A leucine near the end of a target helix sits at the centre of the binding site, with a phenylalanine, a second leucine and several glutamates around it. The target is a bacterial YchJ-like middle NTF2-like domain-containing protein, and the binder is a 68-residue minibinder with two helices. All structures and binding outcomes described here come from computation, not measurement.

Target sequence: MLKPCPCGTGINFETCCQPHLLGLEKPDSAEKLLRSRYTAFVAGEIDYICNTHHPETRKDLDRNSLKEWSKNSEWKGLEIIQSVAGKSEHENVIEFIAKYQQEGQLHKHHETSLFKRQEDQWYFFDVQKNLPIKNEDQIGRNDPCRCGSGKKFKKCCFKK

Starting binder sequence: QTEIEKLLKRFRRINQWYLKIVIKDKLSEEEKEKYREIALKSFKKYFKSEEGKEVYKKFEEEMDELLQ

A model of the two together, with the target as the first chain:
């Protein structure tokens, strides 16, 4: 009866992401924060997404766009490609793919993003321009996006 | 007061989503009791103080309403 958490850990929802979404427990790593934010998209918990965005970059959030993306998507999974320390132990860079389906078409949102810990709390900071580990697999802004949308990278996954 | 009410609203919303979308409803009475026990057991560890026990009772009542 119990279902694994949508974030893909194989752990049941109530002991994986639910305490984070409820605000009972703060994620203690950038990866746990990412997984909780993905699950928030699945559950439509937009306030959680906004409140876990770093204060320095939160002002640029488009809440309505987040809500529409969450609402209009059938979420199909999260794959964490790589997680590495940033400039310090208070920063982490994570490359991941979030899969979702819209109008019968599968999309793979491929992102590399910076997470920062401030006052013992992890936040999503911003999309990282550089891919620190996959430089050999670089994709140009005008190249076809690898998500399968058929759009150029700059008009799809890059602008996130 | 307000913080507890906000937490109760999140609790109701998240469990409604989980029951409706993830589990997909049509639970037997036995399955409802099993879900209640598991979800509240995991939740109970966050409210062990005497004041926390009073808040936990509110979550029990909310869960009972959700599972009607």
């Amino acid at each position: 009866m119990l279902k694994p958490c949508p974030c893909g850990t194989g752990i049941n929802f109530e002991t994986c992401c639910q305490p984070h979404l409820l605000g009972l427990e703060k994620p203690d790593s950038a990866e746990k924060l990412l997984r909780s934010r993905y699950t928030a998209f699945v559950a439509g918990e937009i306030d959680y997404i906004c409140n876990t965005h770093h204060p320095e970059t939160r002002k640029d959030l488009d809440r309505n766009s987040l809500k529409e993306w969450s609402k209009n998507s059938e979420w199909k999974g999260l794959e964490i490609i790589q997680s590495v320390a940033g400039k310090s132990e208070h920063e982490n860079v994570i490359e991941f793919i979030a899969k979702y389906q819209q109008e019968g078409q599968l999309h793979k949102h491929h992102e590399t993003s910076l997470f920062k810990r401030q006052e013992d709390q992890w936040y999503f900071f911003d999309v990282q321009k550089n891919l620190p580990i996959k430089n050999e697999d670089q994709i140009g802004r005008n190249d076809p996006c690898r998500c399968g949308s058929g759009k150029k990278f700059k008009k799809c996954c890059f602008k996130k | 007061q307000t913080e507890i009410e906000k937490l109760l609203k999140r609790f109701r919303r998240i469990n409604q989503w989980y029951l409706k979308i993830v589990i997909k409803d049509k639970l037997s009475e036995e399955e409802k009791e099993k879900y209640r026990e598991i979800a509240l057991k995991s939740f109970k560890k966050y409210f062990k103080s005497e004041e926390g026990k009073e808040v936990y009772k509110k979550f029990e009542e909310e869960m009972d309403e959700l599972l009607q």

All mutations are in the binder. Each is made on, and compared with, the best design so far, called the working design.

## Trial 1: F43A

Binder Phe43, in helix 2, packs against target Leu22 and Leu24. With F43A, predicted affinity decreases sharply. Ala43 makes no lasting contact and the binder docks differently, probably because a methyl group cannot cover the leucines as the ring does.

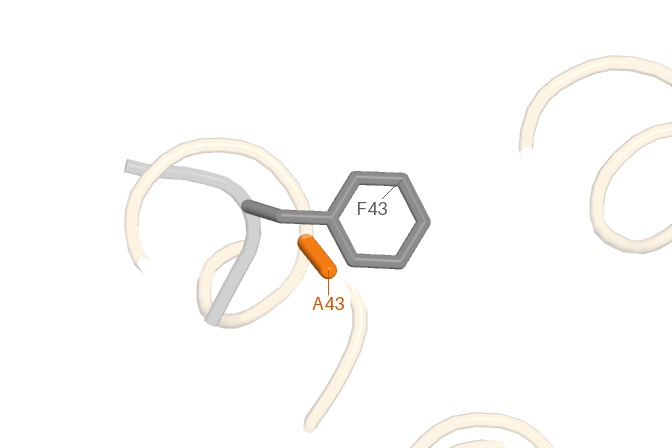
F43A with the old binder laid onto the new pose and no target residue close enough to draw; close-ups show the old side chain in gray, the new in orange and target residues in blue. Here and below, any dashes link polar atoms that lie close in one sampled model; the discussion ignores those that don't recur across predictions.

## Trial 2: L27Y

L27Y alters a binder loop residue that has no stable contact with the target. Predicted affinity is essentially unchanged, and the working design stays. Tyr27 also remains free of the target, so the ring seems to add nothing.

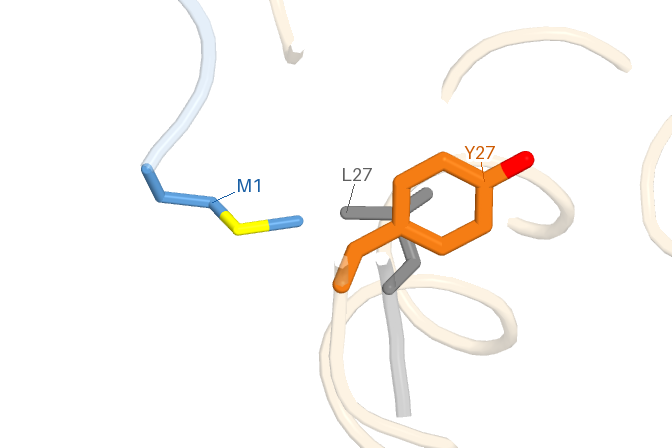
L27Y with target Met1.

## Trial 3: I14W

In helix 1, binder Ile14 lies among target Phe13, Leu21, Leu22 and Glu45. I14W brings a large decrease in predicted affinity. No reliable pose emerges, which suggests that the indole is too bulky for this enclosed spot.

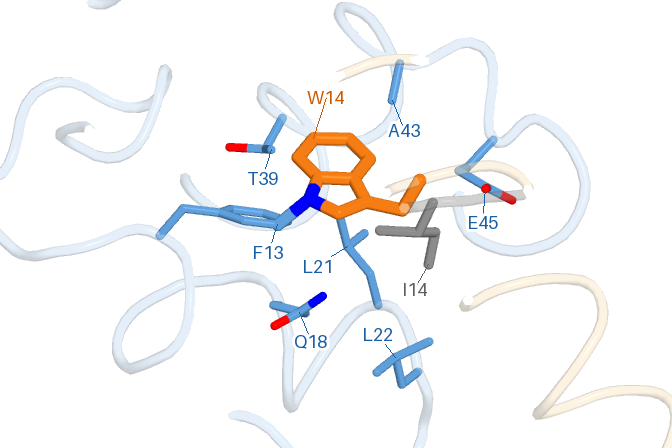
I14W with target Phe13, Leu21, Leu22 and Glu45 among the residues drawn.

## Trial 4: R13Q

Binder Arg13, in helix 1, forms a salt bridge with target Glu45. After R13Q, predicted affinity decreases steeply. Gln13 holds no contact, and binder Glu31 and Lys34 lose target Met1. A shorter, neutral side chain presumably cannot replace the charge pair.

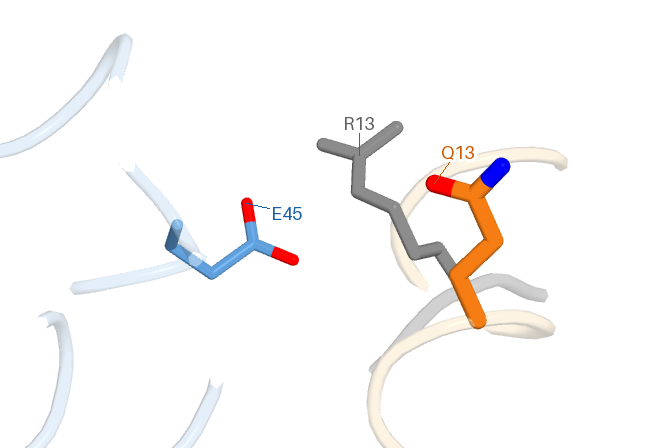
R13Q with target Glu45.

## Trial 5: W17Y

W17Y replaces the helix 1 tryptophan that covers target Pro6, Phe13, Val42 and Ala43. Predicted affinity decreases. Tyr17 keeps Val42 and Ala43 and hydrogen-bonds to the Val42 backbone, but no longer reaches Pro6 or Phe13. The new bond apparently does not repay the lost nonpolar coverage.

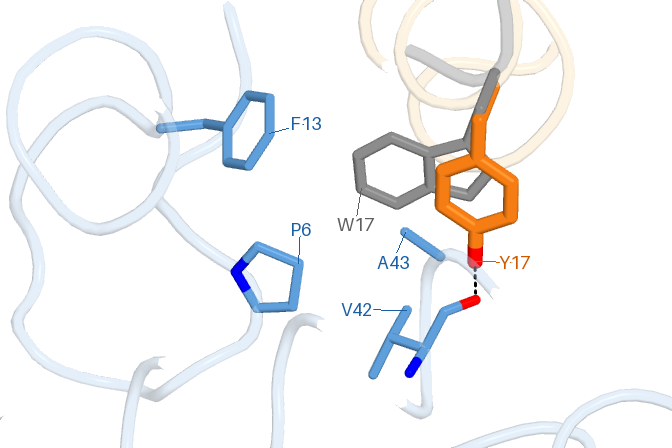
W17Y with target Pro6, Phe13, Val42 and Ala43.

## Trial 6: I38E

Binder Ile38, in helix 2, touches target Leu2. With I38E, predicted affinity increases, and the variant becomes the working design. Glu38 lies against target Glu14 and Thr15. Binder Ile23 and Leu27 now meet Leu2, and binder Ser42 hydrogen-bonds to target Glu25, while the contacts of binder Glu31 and Lys34 with Met1 and of Phe47 with Leu24 disappear. Two neighbouring glutamates offer no obvious attraction, so the gain may come from this wider rearrangement.

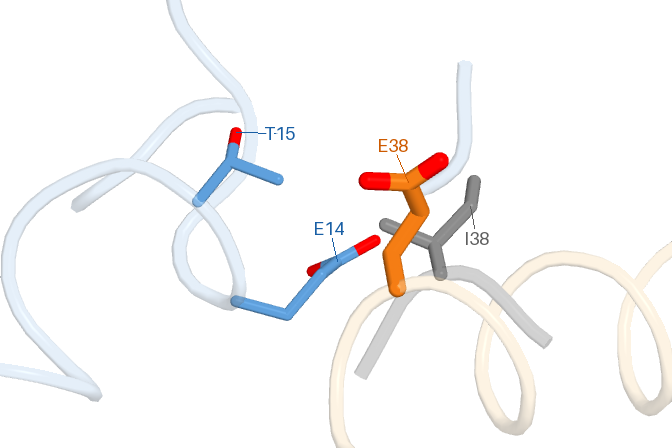
I38E with target Glu14 and Thr15, the old binder laid onto the new pose.

## Trial 7: R10T

Binder Arg10, in helix 1, packs on target Leu22 and hydrogen-bonds to its backbone. R10T causes predicted affinity to decrease greatly. The complex has no dependable pose; threonine is probably too short to supply either interaction.

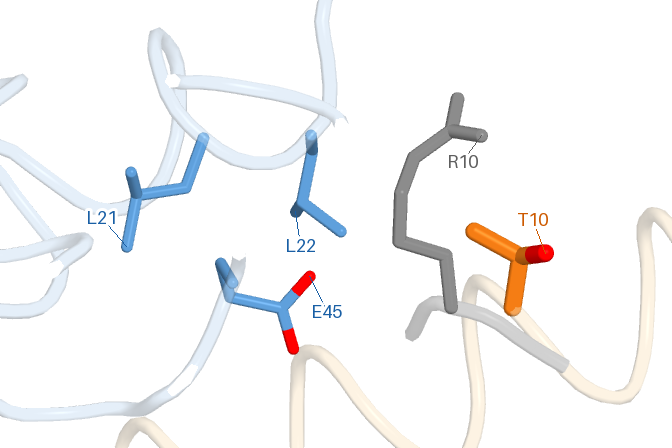
R10T with target Leu21, Leu22 and Glu45, the variant laid onto the earlier pose.

## Trial 8: I14R

I14R returns to the binder isoleucine surrounded by target Phe13, Leu21, Leu22 and Glu45. The decrease in predicted affinity is large, and the binder cannot be placed with confidence. Despite the nearby glutamate, a long charged side chain seems as ill suited here as tryptophan, pointing to a need for something compact and nonpolar.

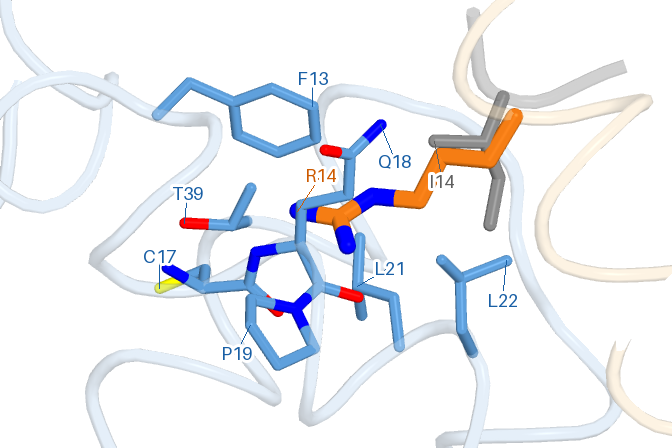
I14R with target residues including Phe13, Gln18, Leu21 and Leu22, the variant laid onto the earlier pose.

## Trial 9: Y18I

Binder Tyr18, in helix 1, rests on target Phe13 and hydrogen-bonds to the backbone of target Lys3. Predicted affinity decreases strongly with Y18I. No trustworthy pose remains. Isoleucine lacks both ring and hydroxyl, and this trial alone cannot separate their roles.

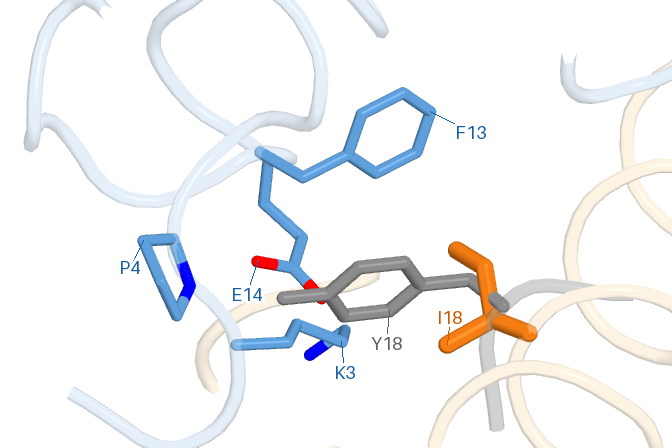
Y18I with target Lys3, Pro4, Phe13 and Glu14.

## Trial 10: W17L

In the working design, binder Trp17 contacts target Phe13, Val42 and Ala43. W17L produces a steep decrease in predicted affinity. The pose shifts, bringing Leu17 against target Phe13, Leu21, Leu22 and Glu45, and the hydrogen bonds from binder Asn15 to target Gln18 and from binder Val22 to target Lys3 break. The broad indole may be what holds helix 1 in register.

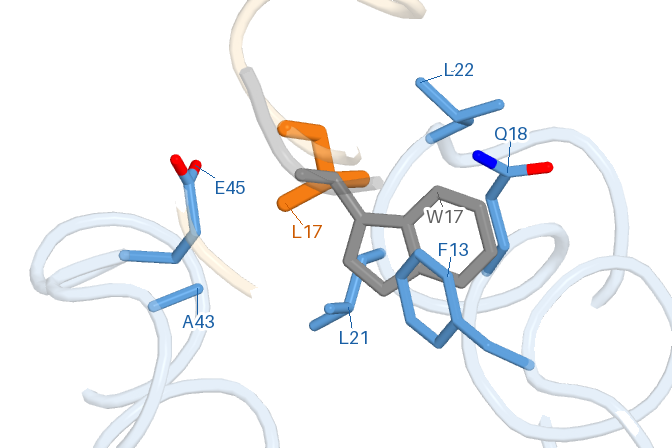
W17L with target residues including Phe13, Leu21, Leu22 and Glu45, the old binder laid onto the new pose.

## Trial 11: V22Y

Binder Val22, late in helix 1, engages target Lys3 through a backbone hydrogen bond. V22Y increases predicted affinity and is carried forward. Tyr22 keeps that bond and also packs on target Lys3, Pro6 and Val42, although binder Ile23 leaves target Leu2. The ring likely covers nonpolar surface beyond the reach of valine.

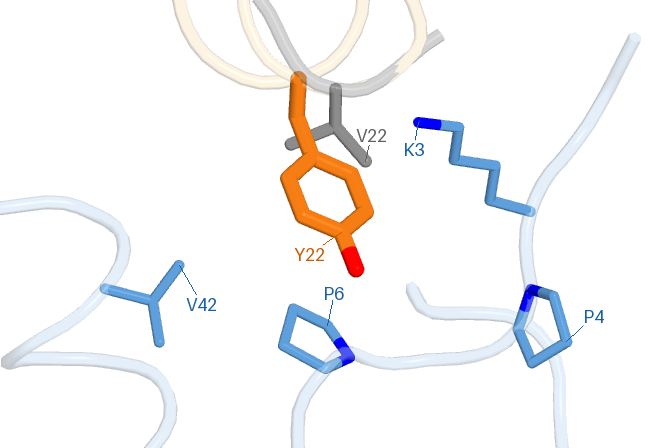
V22Y with target Lys3, Pro4, Pro6 and Val42.

## Trial 12: N15D

N15D changes the helix 1 asparagine that hydrogen-bonds to target Gln18. Predicted affinity decreases by a wide margin, and the docking becomes uncertain. Aspartate is similar in shape, so its negative charge or its lack of a donor group is the likely cause.

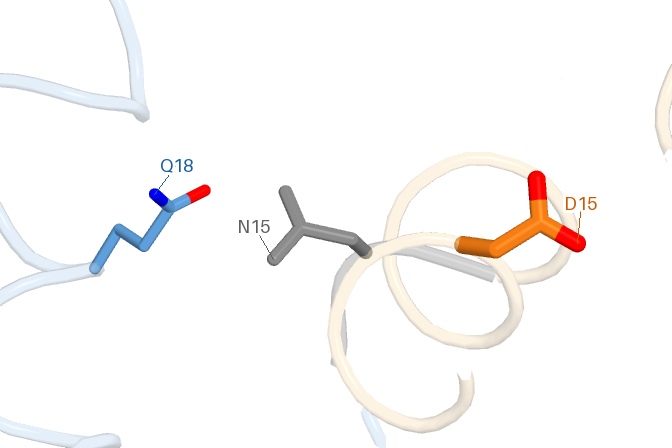
N15D with target Gln18.

## Trial 13: F11R

Binder Phe11, in helix 1, packs against target Leu22. F11R gives a large decrease in predicted affinity. Arg11 still touches Leu22, but binder Phe43 loses that leucine and binder Tyr22 loses target Val42. A charge probably disturbs the nonpolar cluster around Leu22.

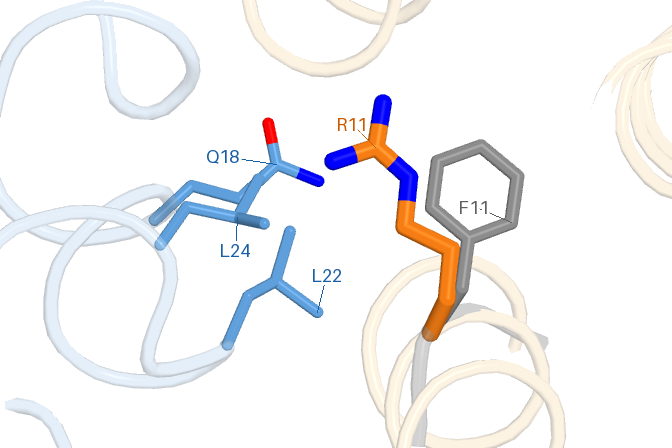
F11R with target Gln18, Leu22 and Leu24.

## Trial 14: Y18F

Y18F removes the hydroxyl from binder Tyr18, which meets target Phe13 and the Lys3 backbone. Predicted affinity holds about level, and tyrosine is retained. Phe18 keeps the Phe13 contact without the hydrogen bond, while binder Ile23 moves from target Lys3 to Leu2. Taken with Y18I, this suggests that the ring matters and the hydroxyl is dispensable.

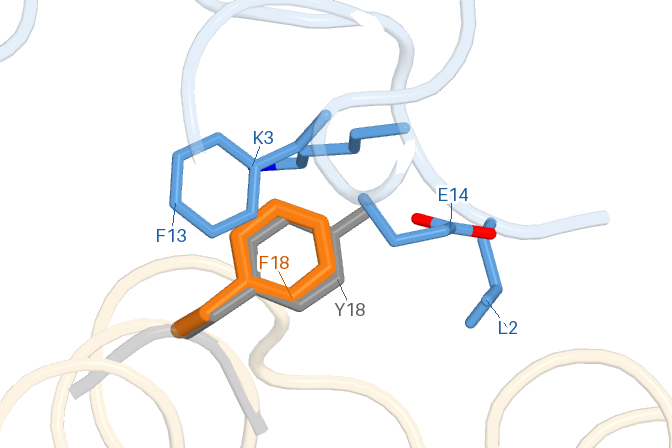
Y18F with target Leu2, Lys3, Phe13 and Glu14.

## Trial 15: W17I

W17I puts a branched side chain in place of the binder indole lying on target Phe13, Val42 and Ala43. Predicted affinity decreases heavily. Ile17 reaches only Ala43, the pose moves, and binder Tyr18 and Tyr22 lose their hydrogen bonds to target Lys3. The position appears to need a wide aromatic face, which tyrosine partly supplies and leucine and isoleucine do not.

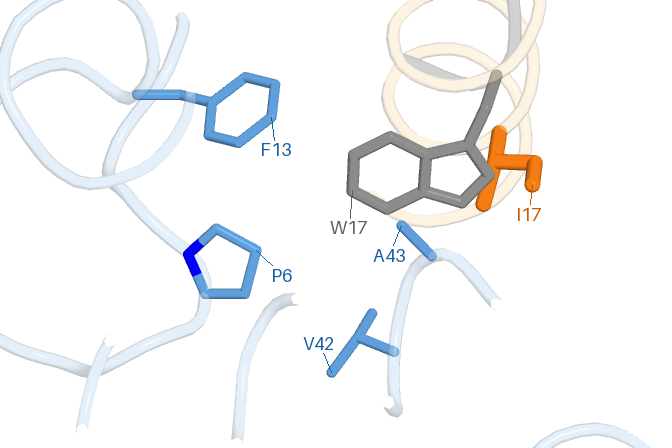
W17I with target Pro6, Phe13, Val42 and Ala43.

## Trial 16: L27A

Binder Leu27, in the loop between the helices, now touches target Met1 and Leu2. With L27A, predicted affinity increases, giving a new working design. Ala27 has no persistent contact, and binder Glu38 leaves target Glu14 and Thr15. Binder Ile14 gains target Gln18, Glu31 regains target Met1, and Ala39 meets target Glu14. Since leucine and tyrosine fared alike earlier, a small residue may let the helices settle better, though the contacts do not establish this.

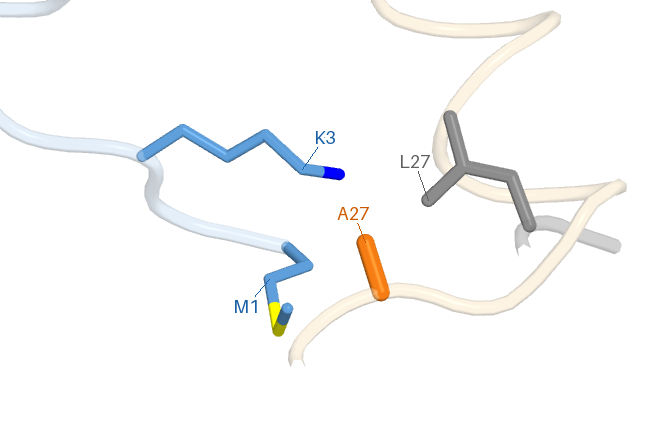
L27A with target Met1 and Lys3, the old binder laid onto the new pose.

## Trial 17: N15D

N15D is tried on the new working design, where binder Asn15 still hydrogen-bonds to target Gln18. Predicted affinity again decreases sharply. Asp15 keeps a bond to Gln18, but binder Ile14 and Tyr35 lose their contacts with that residue, and binder Glu38 comes close to the like-charged target Glu14. Both aspartate trials fit the idea that negative charge is unwelcome here.

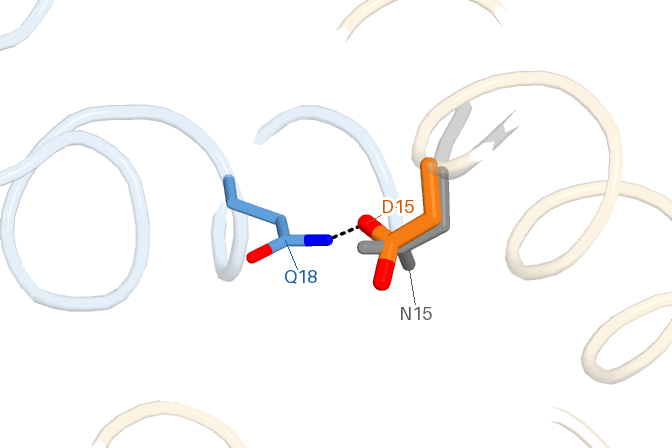
N15D in the later design, with target Gln18.

## Trial 18: N15P

N15P replaces the same binder partner of target Gln18 with proline. A large decrease in predicted affinity follows. Pro15 only grazes Gln18, and contacts shuffle, with binder Leu7 leaving target Leu22. Proline cannot form the side-chain hydrogen bond and may also bend helix 1.

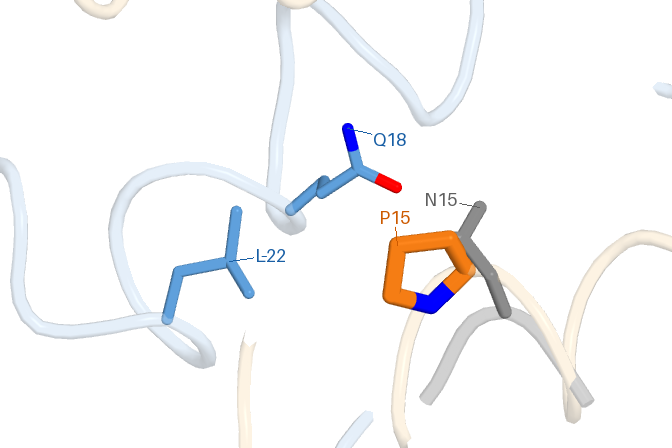
N15P with target Gln18 and Leu22.

## Trial 19: F43L

Binder Phe43 now packs against target Glu14, Gln18 and Leu22. Predicted affinity decreases with F43L. Leu43 merely brushes target Leu22 and Leu24, and binder Tyr22 and Ala39 lose target Val42 and Glu14, respectively. The loss is milder than with alanine in the starting design, consistent with leucine filling part of the ring's space.

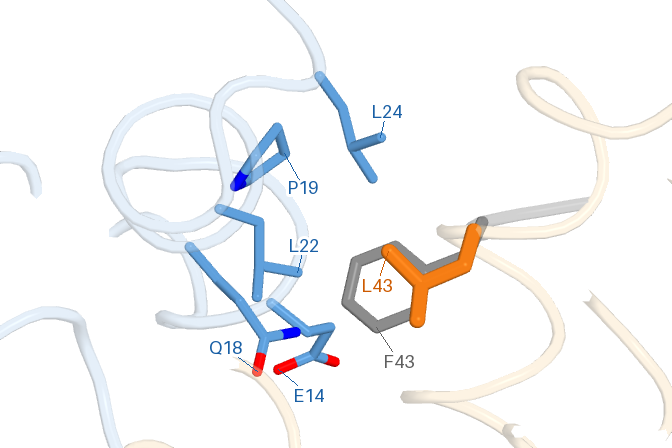
F43L with target Glu14, Gln18, Pro19, Leu22 and Leu24.

## The final design and what the target favors

The best design is that of trial 16, carrying I38E, V22Y and L27A. Its predicted affinity is far higher than that of the start, and its interface is modelled with confidence.

Final binder sequence: QTEIEKLLKRFRRINQWYLKIYIKDKASEEEKEKYREEALKSFKKYFKSEEGKEVYKKFEEEMDELLQ

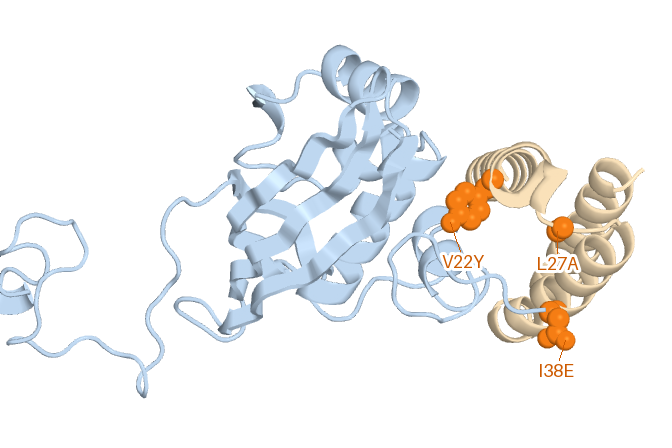
The final complex, with the target in pale blue, the binder in pale orange and the side chains that differ from the start as orange spheres.

The predictions favor a nonpolar core around target Leu22, with compact Ile14 and aromatic Phe11 and Phe43 from the binder. Beside it, target Phe13, Pro6, Val42 and Ala43 are best covered by binder rings: tryptophan at 17, tyrosine or phenylalanine at 18 and tyrosine at 22. The favored polar anchors are binder Arg10 to the target Leu22 backbone, Arg13 to target Glu45, and neutral Asn15 to target Gln18. Binder Leu7, Tyr46 and Phe47 cover target Leu24, but no trial tests them.

Binder Ala27 and Glu38 are favored although neither holds a contact in the final complex, so their benefit is probably indirect. The predictions argue against bulk or charge at binder position 14, arginine at 11, aspartate or proline at 15, shortening either anchoring arginine, and trading the rings at 17, 18 or 43 for aliphatic side chains.